User: The target is a BlaI/MecI/CopY family transcriptional regulator from Enterococcus sp. HY326, possibly just one domain of it, and the binder is a 92-residue miniprotein.

Target: MDRLTKRERQILEVFWRTNQPLSIADVIEQDPDLNKNTVAAVVKKLFVNNLLEIGGIGYNKTALTRQYLPTISEEQFIAQEMSQDSLSKLVTNFIDTTKDMESLNELEKQILERKKLIKKDRN

Starting binder: SPFRRYIASFIELQRDDDEFRRLLSFVREEARASSSSSAGRVLEALDEAEADFRASGIDDLSDPGEPFFRLVFEDDDAWRILQRAWRRLRSQ

A model of the two together, with the target as the first chain:
């Protein structure tokens, strides 16, 4: 897995912050300090490396625009760079420090469902 | 198909079946005029997609037309061919 530059990570983070497909113009609107040519080049690199995919087609006056979505979530990207031990410690720390009971209840539900799926696959 | 949703939204940018047929005619012209290595692939995929349009109409296009749409949405040279055709359609 190739490392991203700071600028490439900055641009990918724009996609993770939004919950809808973005064009290059939309990225610049979210982070106006970014140069159009830089965003276009980075988006192409991220697309070729399968970190972005086409998520929509938009229309801006007379121009069609391609809109992109990330192929993996931010947590999945970060998790891919972590050892299993580090990942386990991160999860344990979240459980130990969160004050949000609803987050804990949802996490418990997902763990139970995952354990059921693992038992089915063994049989 | 993962493309069905945005293929449908692209088709809805067209006013009707006649406007969409004109767009495809312009795509064919732009591909024939192009020296791009993608132009032949566009023409071949377009032939198949046009046959599907005649058989099932625009509403069922997303599945049988997927190779054409995948090509023009994802390949930069094919995308430019579509963009030129789109501009012609909109310029009257």
């Amino acid at each position: 897995m190739d490392r991203l530059t700071k600028r490439e990570r900055q641009i990918l983070e724009v996609f993770w912050r939004t919950n809808q497909p973005l064009s290059i113009a939309d990225v610049i609107e979210q982070d106006p300090d970014l140069n159009k040519n830089t965003v276009a080049a980075v988006v192409k690199k991220l697309f070729v490396n399968n970190l972005l995919e086409i998520g929509g087609i938009g229309y801006n006056k007379t121009a069609l625009t391609r809109q992109y979505l990330p192929t993996i979530s931010e947590e999945q990207f970060i998790a891919q760079e972590m050892s299993q031990d580090s990942l386990s410690k991160l999860v344990t720390n979240f459980i130990d420090t969160t004050k949000d009971m609803e987050s804990l209840n949802e996490l418990e539900k997902q763990i139970l469902e995952r354990k059921k799926l693992i038992k089915k696959d063994r049989n | 198909s993962p493309f069905r949703r945005y293929i449908a939204s692209f088709i809805e940018l067209q006013r009707d079946d006649d406007e969409f047929r004109r767009l495809l005619s312009f795509v064919r012209e732009e591909a024939r005029a192009s020296s791009s290595s993608s132009a032949g692939r566009v023409l071949e995929a377009l032939d198949e997609a046009e046959a599907d349009f005649r058989a099932s109409g625009i509403d069922d296009l997303s599945d049988p037309g997927e190779p054409f749409f995948r090509l023009v949405f994802e390949d930069d040279d094919a995308w430019r061919i579509l963009q030129r055709a789109w501009r012609r359609l909109r310029s009257q």

What is the site like?

Advisor: It consists mainly of target strands, spanning E53 to Y59 and including L64, T65, R66 and L69, with K44 and F47 on a helix. The binder faces it with helices 1, 4 and 5. All structures and outcomes here come from computation, not measurement.

User: My colleague thinks F3->I/W86->Y binds more poorly than the starting design. Is that so?

Advisor: No, it is predicted to bind more strongly. In binder helix 5, Y86 keeps tryptophan's contact with target L64 but loses Y59. Position 3, in helix 1, has no steady contact before or after, so the contacts don't explain the gain. This design becomes the incumbent, the best so far, on which the next round builds.

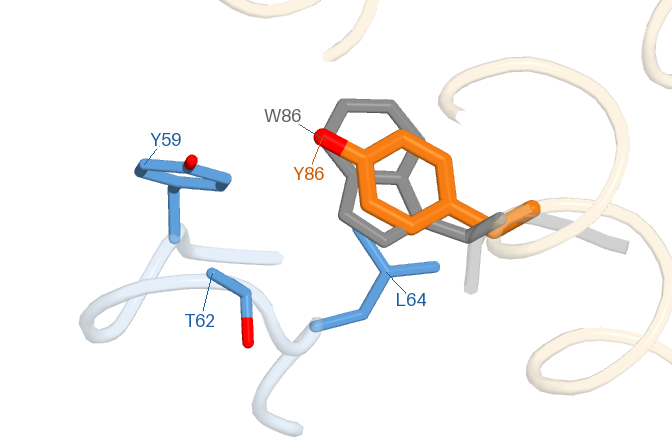
W86->Y near target Y59, T62 and L64, with the old side chain gray, the new one orange and target residues blue. Dashes in these pictures mark polar contacts in a single prediction; the description keeps to bonds found in a majority of the models.

User: Does I7->A/S25->A make a stronger or weaker binder?

Advisor: Weaker, by prediction, so the incumbent stays. Neither position, in binder helices 1 and 2, steadily touches the target before or after. Shortening I7 might disturb the binder's own packing, but the contacts offer no explanation.

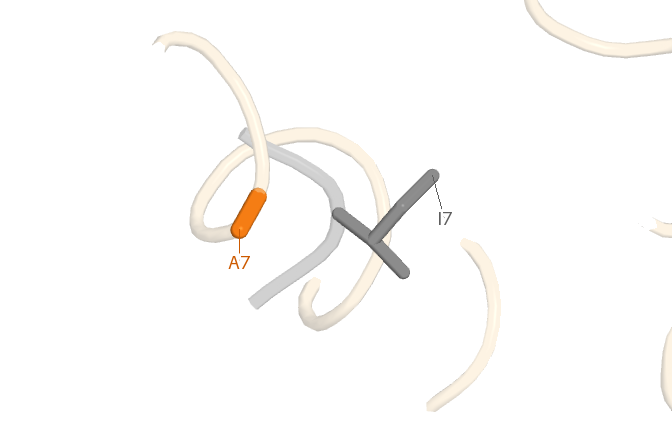
I7->A, with no target residue close enough to be drawn.

User: Would you expect F69->S/F73->I to loosen the hold?

Advisor: Yes, the modelled hold loosens greatly. In binder helix 4, F69 rests on target I57, and F73 on F47, I54, I57, R66 and Y68. S69 loses its contact, while I73 has only I54 and a backbone hydrogen bond to R66. The pose shifts, and binder R5 gains a salt bridge to target E53. The lost aromatic rings probably leave hydrophobic surface uncovered.

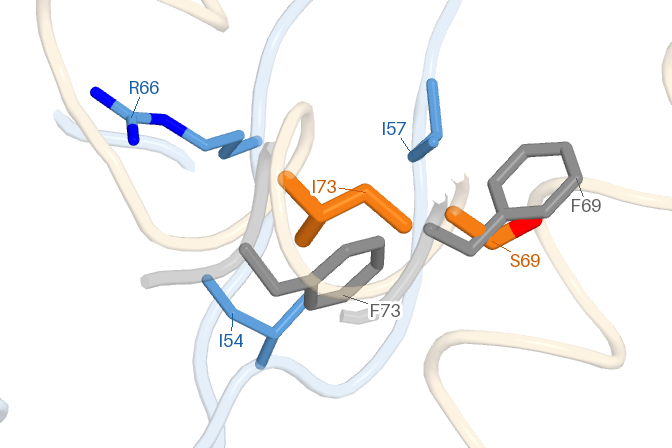
F69->S/F73->I near target I54, I57 and R66, with the old binder laid onto the new pose.

User: Is L13->G/Y86->A a help, a hindrance or neither?

Advisor: A large predicted hindrance, with no reliable placement of the binder. In the incumbent, L13 of helix 1 leans on target Y59, and Y86 on target L64. Both changes strip away nonpolar bulk, and glycine may also destabilize the helix.

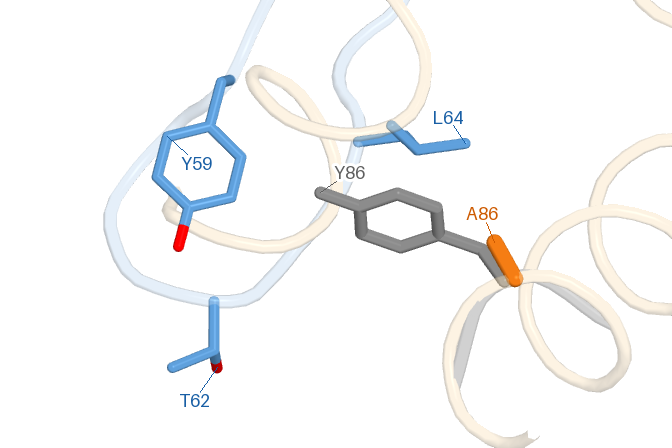
Y86->A near target Y59, T62 and L64, with the variant laid onto the earlier pose.

User: With Y6->A/A45->L as the only difference, does binding stay the same?

Advisor: No, predicted binding increases. Binder Y6, in helix 1, lies against target I54, G55 and G56 and hydrogen-bonds to the I54 backbone. A6 touches just the glycines, while binder P2 gains target L69 and binder S9 hydrogen-bonds to the target's I57 backbone. Glycines leave a strand flat, so a small side chain may let the helix settle closer. Position 45, in helix 3, has no steady contact either way, but could share the credit. Both changes join the incumbent.

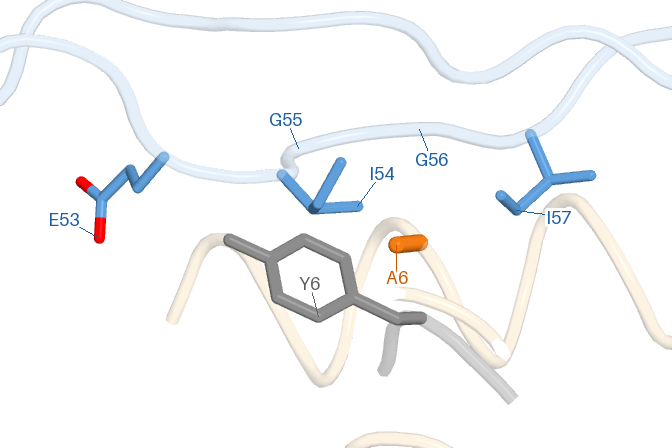
Y6->A beside target E53, I54, G55, G56 and I57.

User: What does A6->I/F10->M do to the interaction?

Advisor: It loosens it sharply in the prediction. In binder helix 1, I6 touches target I54, G55 and I57 in place of the glycine pair, and M10 keeps phenylalanine's I57 contact but loses L64. Binder P2 leaves target L69, F73 leaves target I54, and the S9 hydrogen bond disappears. Branched isoleucine may prop the helix away from the strand.

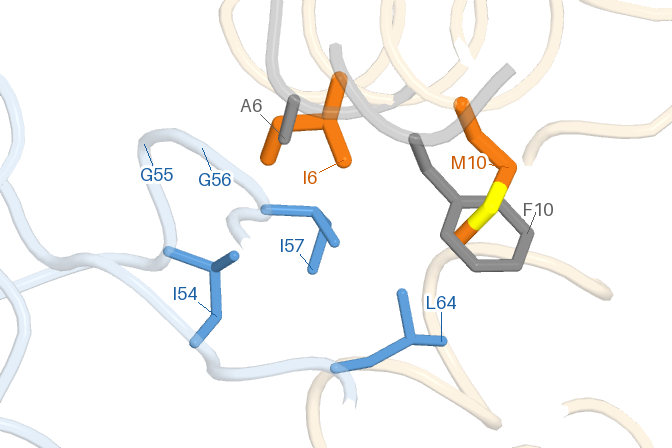
A6->I/F10->M near target I54, G55, G56, I57 and L64.

User: Is my colleague right that E74->L/Q83->W binds more poorly than the incumbent?

Advisor: Yes, it is predicted to bind far more poorly, and its position on the target is uncertain. Binder E74, in helix 4, normally lies against target F47, and Q83, in helix 5, hydrogen-bonds to the target's L64 backbone. A bulky indole may be unable to replace that amide, though leucine could also be responsible.

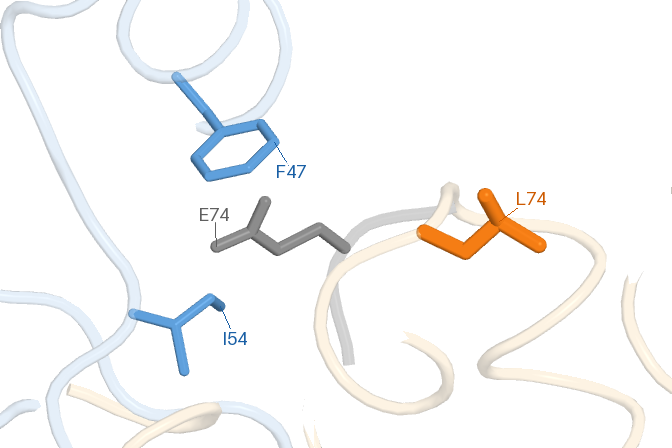
E74->L near target F47 and I54, with the variant laid onto the earlier pose.

User: Would you call F10->Q/D76->E stronger or weaker?

Advisor: Weaker, as modelled. Binder Q10 keeps target I57 but loses L64. In helix 5, D76 forms salt bridges with target K44 and R66, whereas E76 holds only R66. The pose shifts, giving helix 4 new contacts with target F47 while helix 1 loses E53, G55 and L69. A polar amide probably suits the hydrophobic patch less than a ring does.

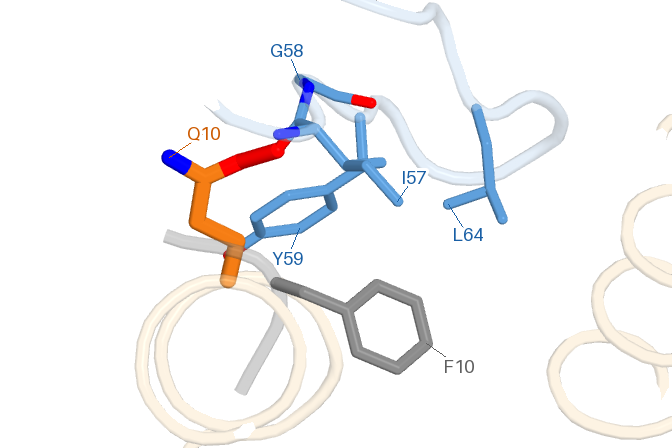
F10->Q near target I57, G58, Y59 and L64.

User: Should I expect P2->L/Y86->I to loosen the grip?

Advisor: Yes, the computed grip is much looser. Binder P2, early in helix 1, touches target E53 and L69; leucine holds neither. Y86 reaches target Y59 as well as L64 in this incumbent, but isoleucine keeps only L64. The pose shifts and binder A6 leaves the target glycines. Compact proline and a long ring may fit these edges better.

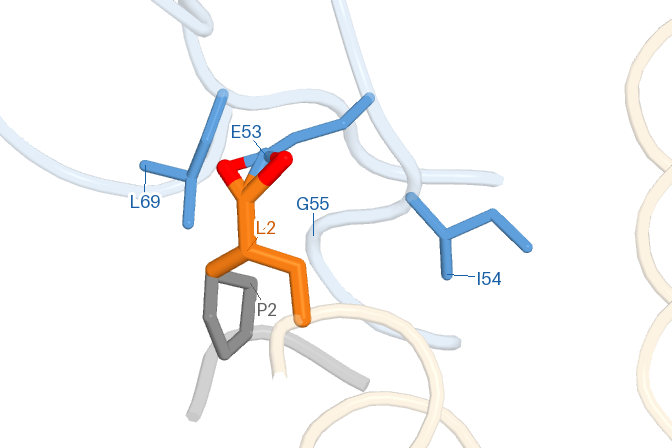
P2->L near target E53, I54, G55 and L69.

User: What is your verdict on I3->V/A6->G?

Advisor: A major hindrance to predicted binding. Binder position 3 only grazes target I54 either way. G6 merely brushes target G55, G56 and I57, and binder P2 loses target L69, although Q83 gains contact with target L64. Alanine's methyl may be needed both to fill the space and to steady the helix.

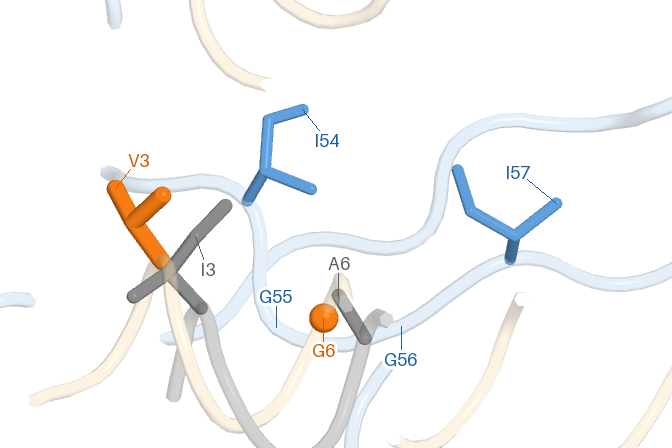
I3->V/A6->G near target I54, G55, G56 and I57.

User: Does binding remain the same with A6->S/F73->L?

Advisor: No, it is expected to decrease. Binder S6 keeps target G56, loses G55 and hydrogen-bonds to the I57 backbone, while binder S9 loses its bond there. L73 retains phenylalanine's contacts with target I54, I57 and R66. The pose shifts, with other contacts gained and lost. The new hydroxyl may simply displace an existing bond, though leucine could also fill its space less well.

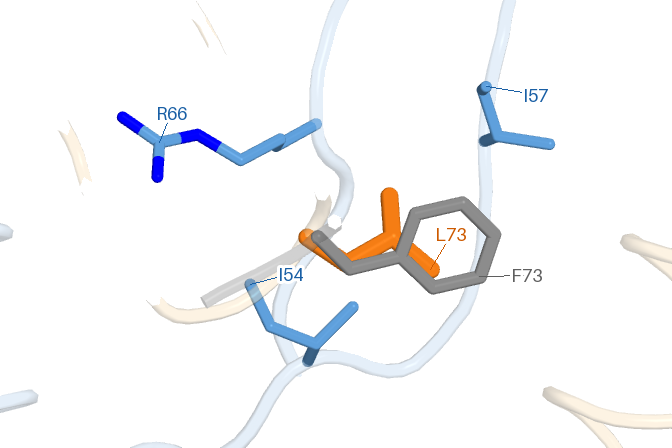
F73->L near target I54, I57 and R66.

User: Say what D76->E/L82->W does to the interaction.

Advisor: The predicted interaction loosens greatly. Binder E76 again keeps target R66 and loses K44, suggesting that the shorter aspartate is better placed to bridge them. Farther along helix 5, W82 touches target L64 as leucine does, so its bulk brings no new partner.

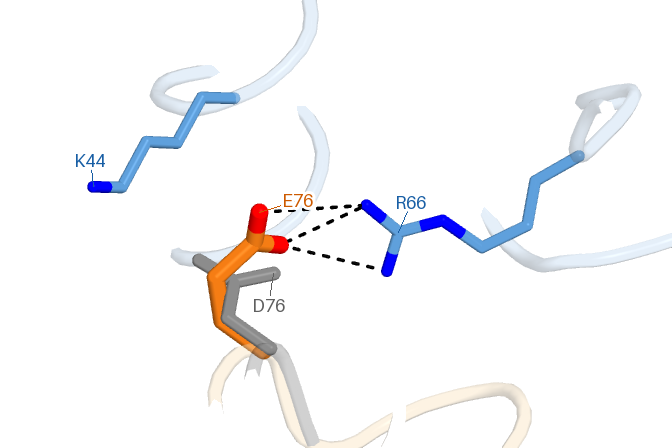
D76->E beside target K44 and R66.

User: My colleague suspects I3->A/L82->Q binds more poorly. True?

Advisor: Yes, far more poorly by prediction. Binder A3 loses isoleucine's light touch on target I54, and Q82 loses target L64. The pose shifts, and binder F73 also leaves I54. Polar glutamine is probably a poor partner for the target's leucine.

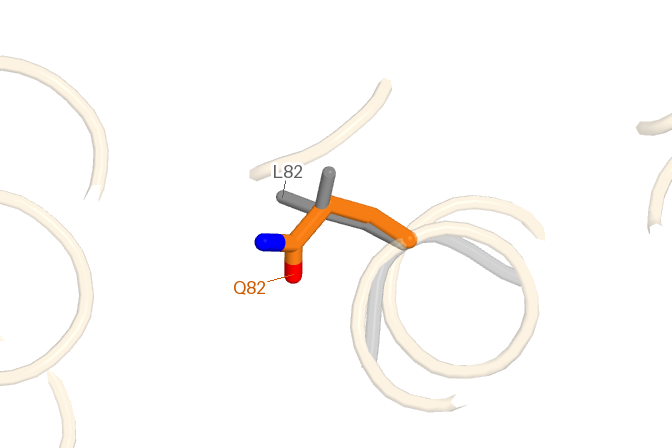
L82->Q, with the old binder laid onto the new pose and no target residue close enough to be drawn.

User: Is P2->S/R5->Q a stronger or weaker binder?

Advisor: Neither; predicted binding is comparable, and the incumbent stays. Binder S2 loses target L69 but still touches E53, hydrogen-bonding to it and to the I54 backbone. These bonds may offset the loss. Binder Q5, like arginine, only skims target G55 and L69, and now P21 too.

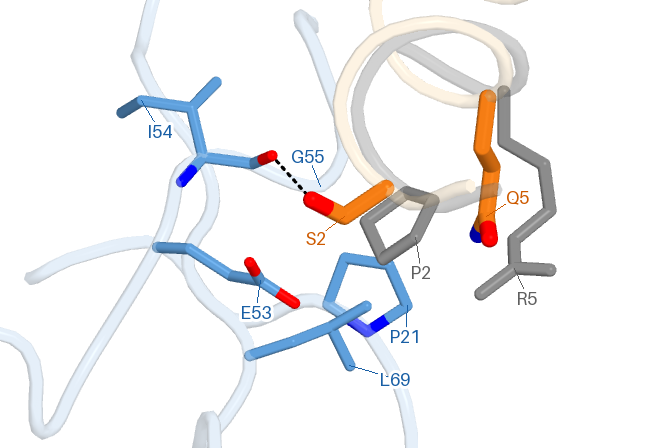
P2->S/R5->Q near target P21, E53, I54, G55 and L69.

User: Would you expect P2->K/W79->M to loosen the hold?

Advisor: Yes, it loosens in the model. Binder K2 keeps target E53 and L69 and adds a backbone hydrogen bond to E53. W79, in binder helix 5, spans target I57, L64, T65 and R66, but methionine reaches only R66. Despite new helix 1 contacts, losing that broad ring seems the likelier cause.

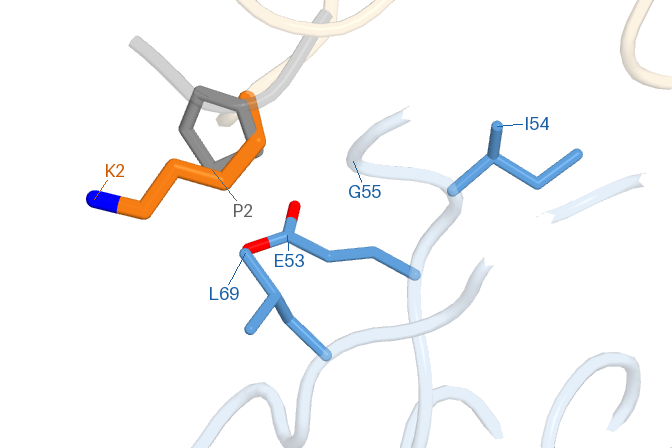
P2->K near target E53, I54, G55 and L69.

User: Does E74->I/D76->Y help, hinder or do neither?

Advisor: It hinders predicted binding severely, and no trustworthy pose emerges. The changes replace binder E74, beside target F47, and D76, which pairs with target K44 and R66. Losing both acids near those positive charges is a plausible cause.

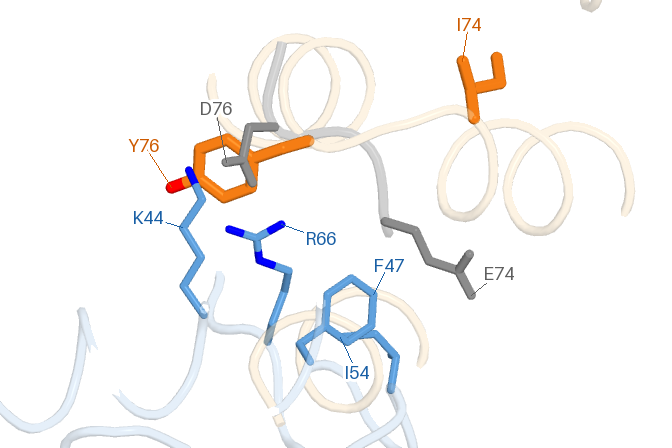
E74->I/D76->Y near target K44, F47, I54 and R66, with the variant laid onto the earlier pose.

User: If only W79->Y/L82->M differs, is binding unchanged?

Advisor: No, computed binding falls steeply. Binder Y79 hydrogen-bonds to the target backbone at L64 and R66 but nestles only against R66, and M82 scarcely reaches L64. Binder Y86 gains target T62 and A63, while the S9 bond is lost. The new hydrogen bonds apparently cannot replace the hydrophobic cover.

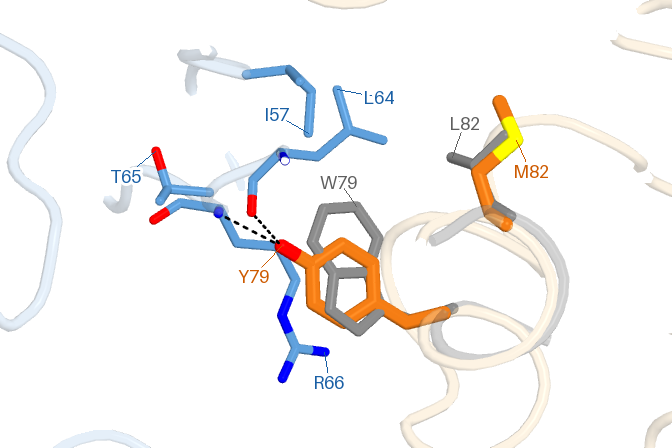
W79->Y/L82->M near target I57, L64, T65 and R66.

User: What does Q83->F/R90->V do to the interaction?

Advisor: It loosens the predicted interaction greatly, leaving the pose in doubt. In binder helix 5, phenylalanine cannot make Q83's hydrogen bond to the target's L64 backbone, and valine is probably too short to reach target Y59 as R90 does.

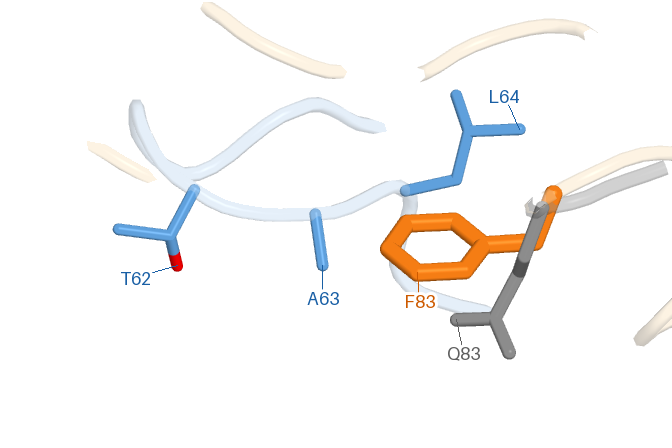
Q83->F near target T62, A63 and L64, with the variant laid onto the earlier pose.

User: Which design is best overall, and what does this target want?

Advisor: The best carries F3->I/Y6->A/A45->L/W86->Y. It is predicted to bind far better than the start, with a confidently modelled interface.

Final binder: SPIRRAIASFIELQRDDDEFRRLLSFVREEARASSSSSAGRVLELLDEAEADFRASGIDDLSDPGEPFFRLVFEDDDAWRILQRAYRRLRSQ

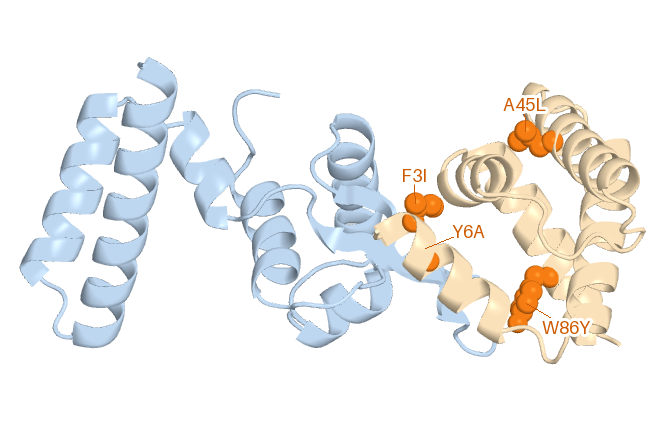
The final complex, with the target pale blue, the binder pale orange and side chains that differ from the start as orange spheres.

Advisor: Every round pairs changes, so preferences at single positions are inferences. The predictions favor hydrophobic cover over the target's strands: binder F10 and W79 across target I57 and L64, F73 on I54 and I57, L82 on L64, and L13, Y86 and R90 around Y59. Against target G55 and G56, they favor alanine at binder position 6, with S9 bonding to the I57 backbone.

They also favor binder D76 between target K44 and R66, Q83 at the L64 backbone, and E74 beside F47. Binder position 2, by target E53, appears to accept proline or serine.

The predictions argue against shrinking the aromatic rings at 10, 73 and 79, making the partners of target L64 polar, lengthening D76, putting glycine in helix 1, or replacing E74, D76 and Q83 with hydrophobic side chains.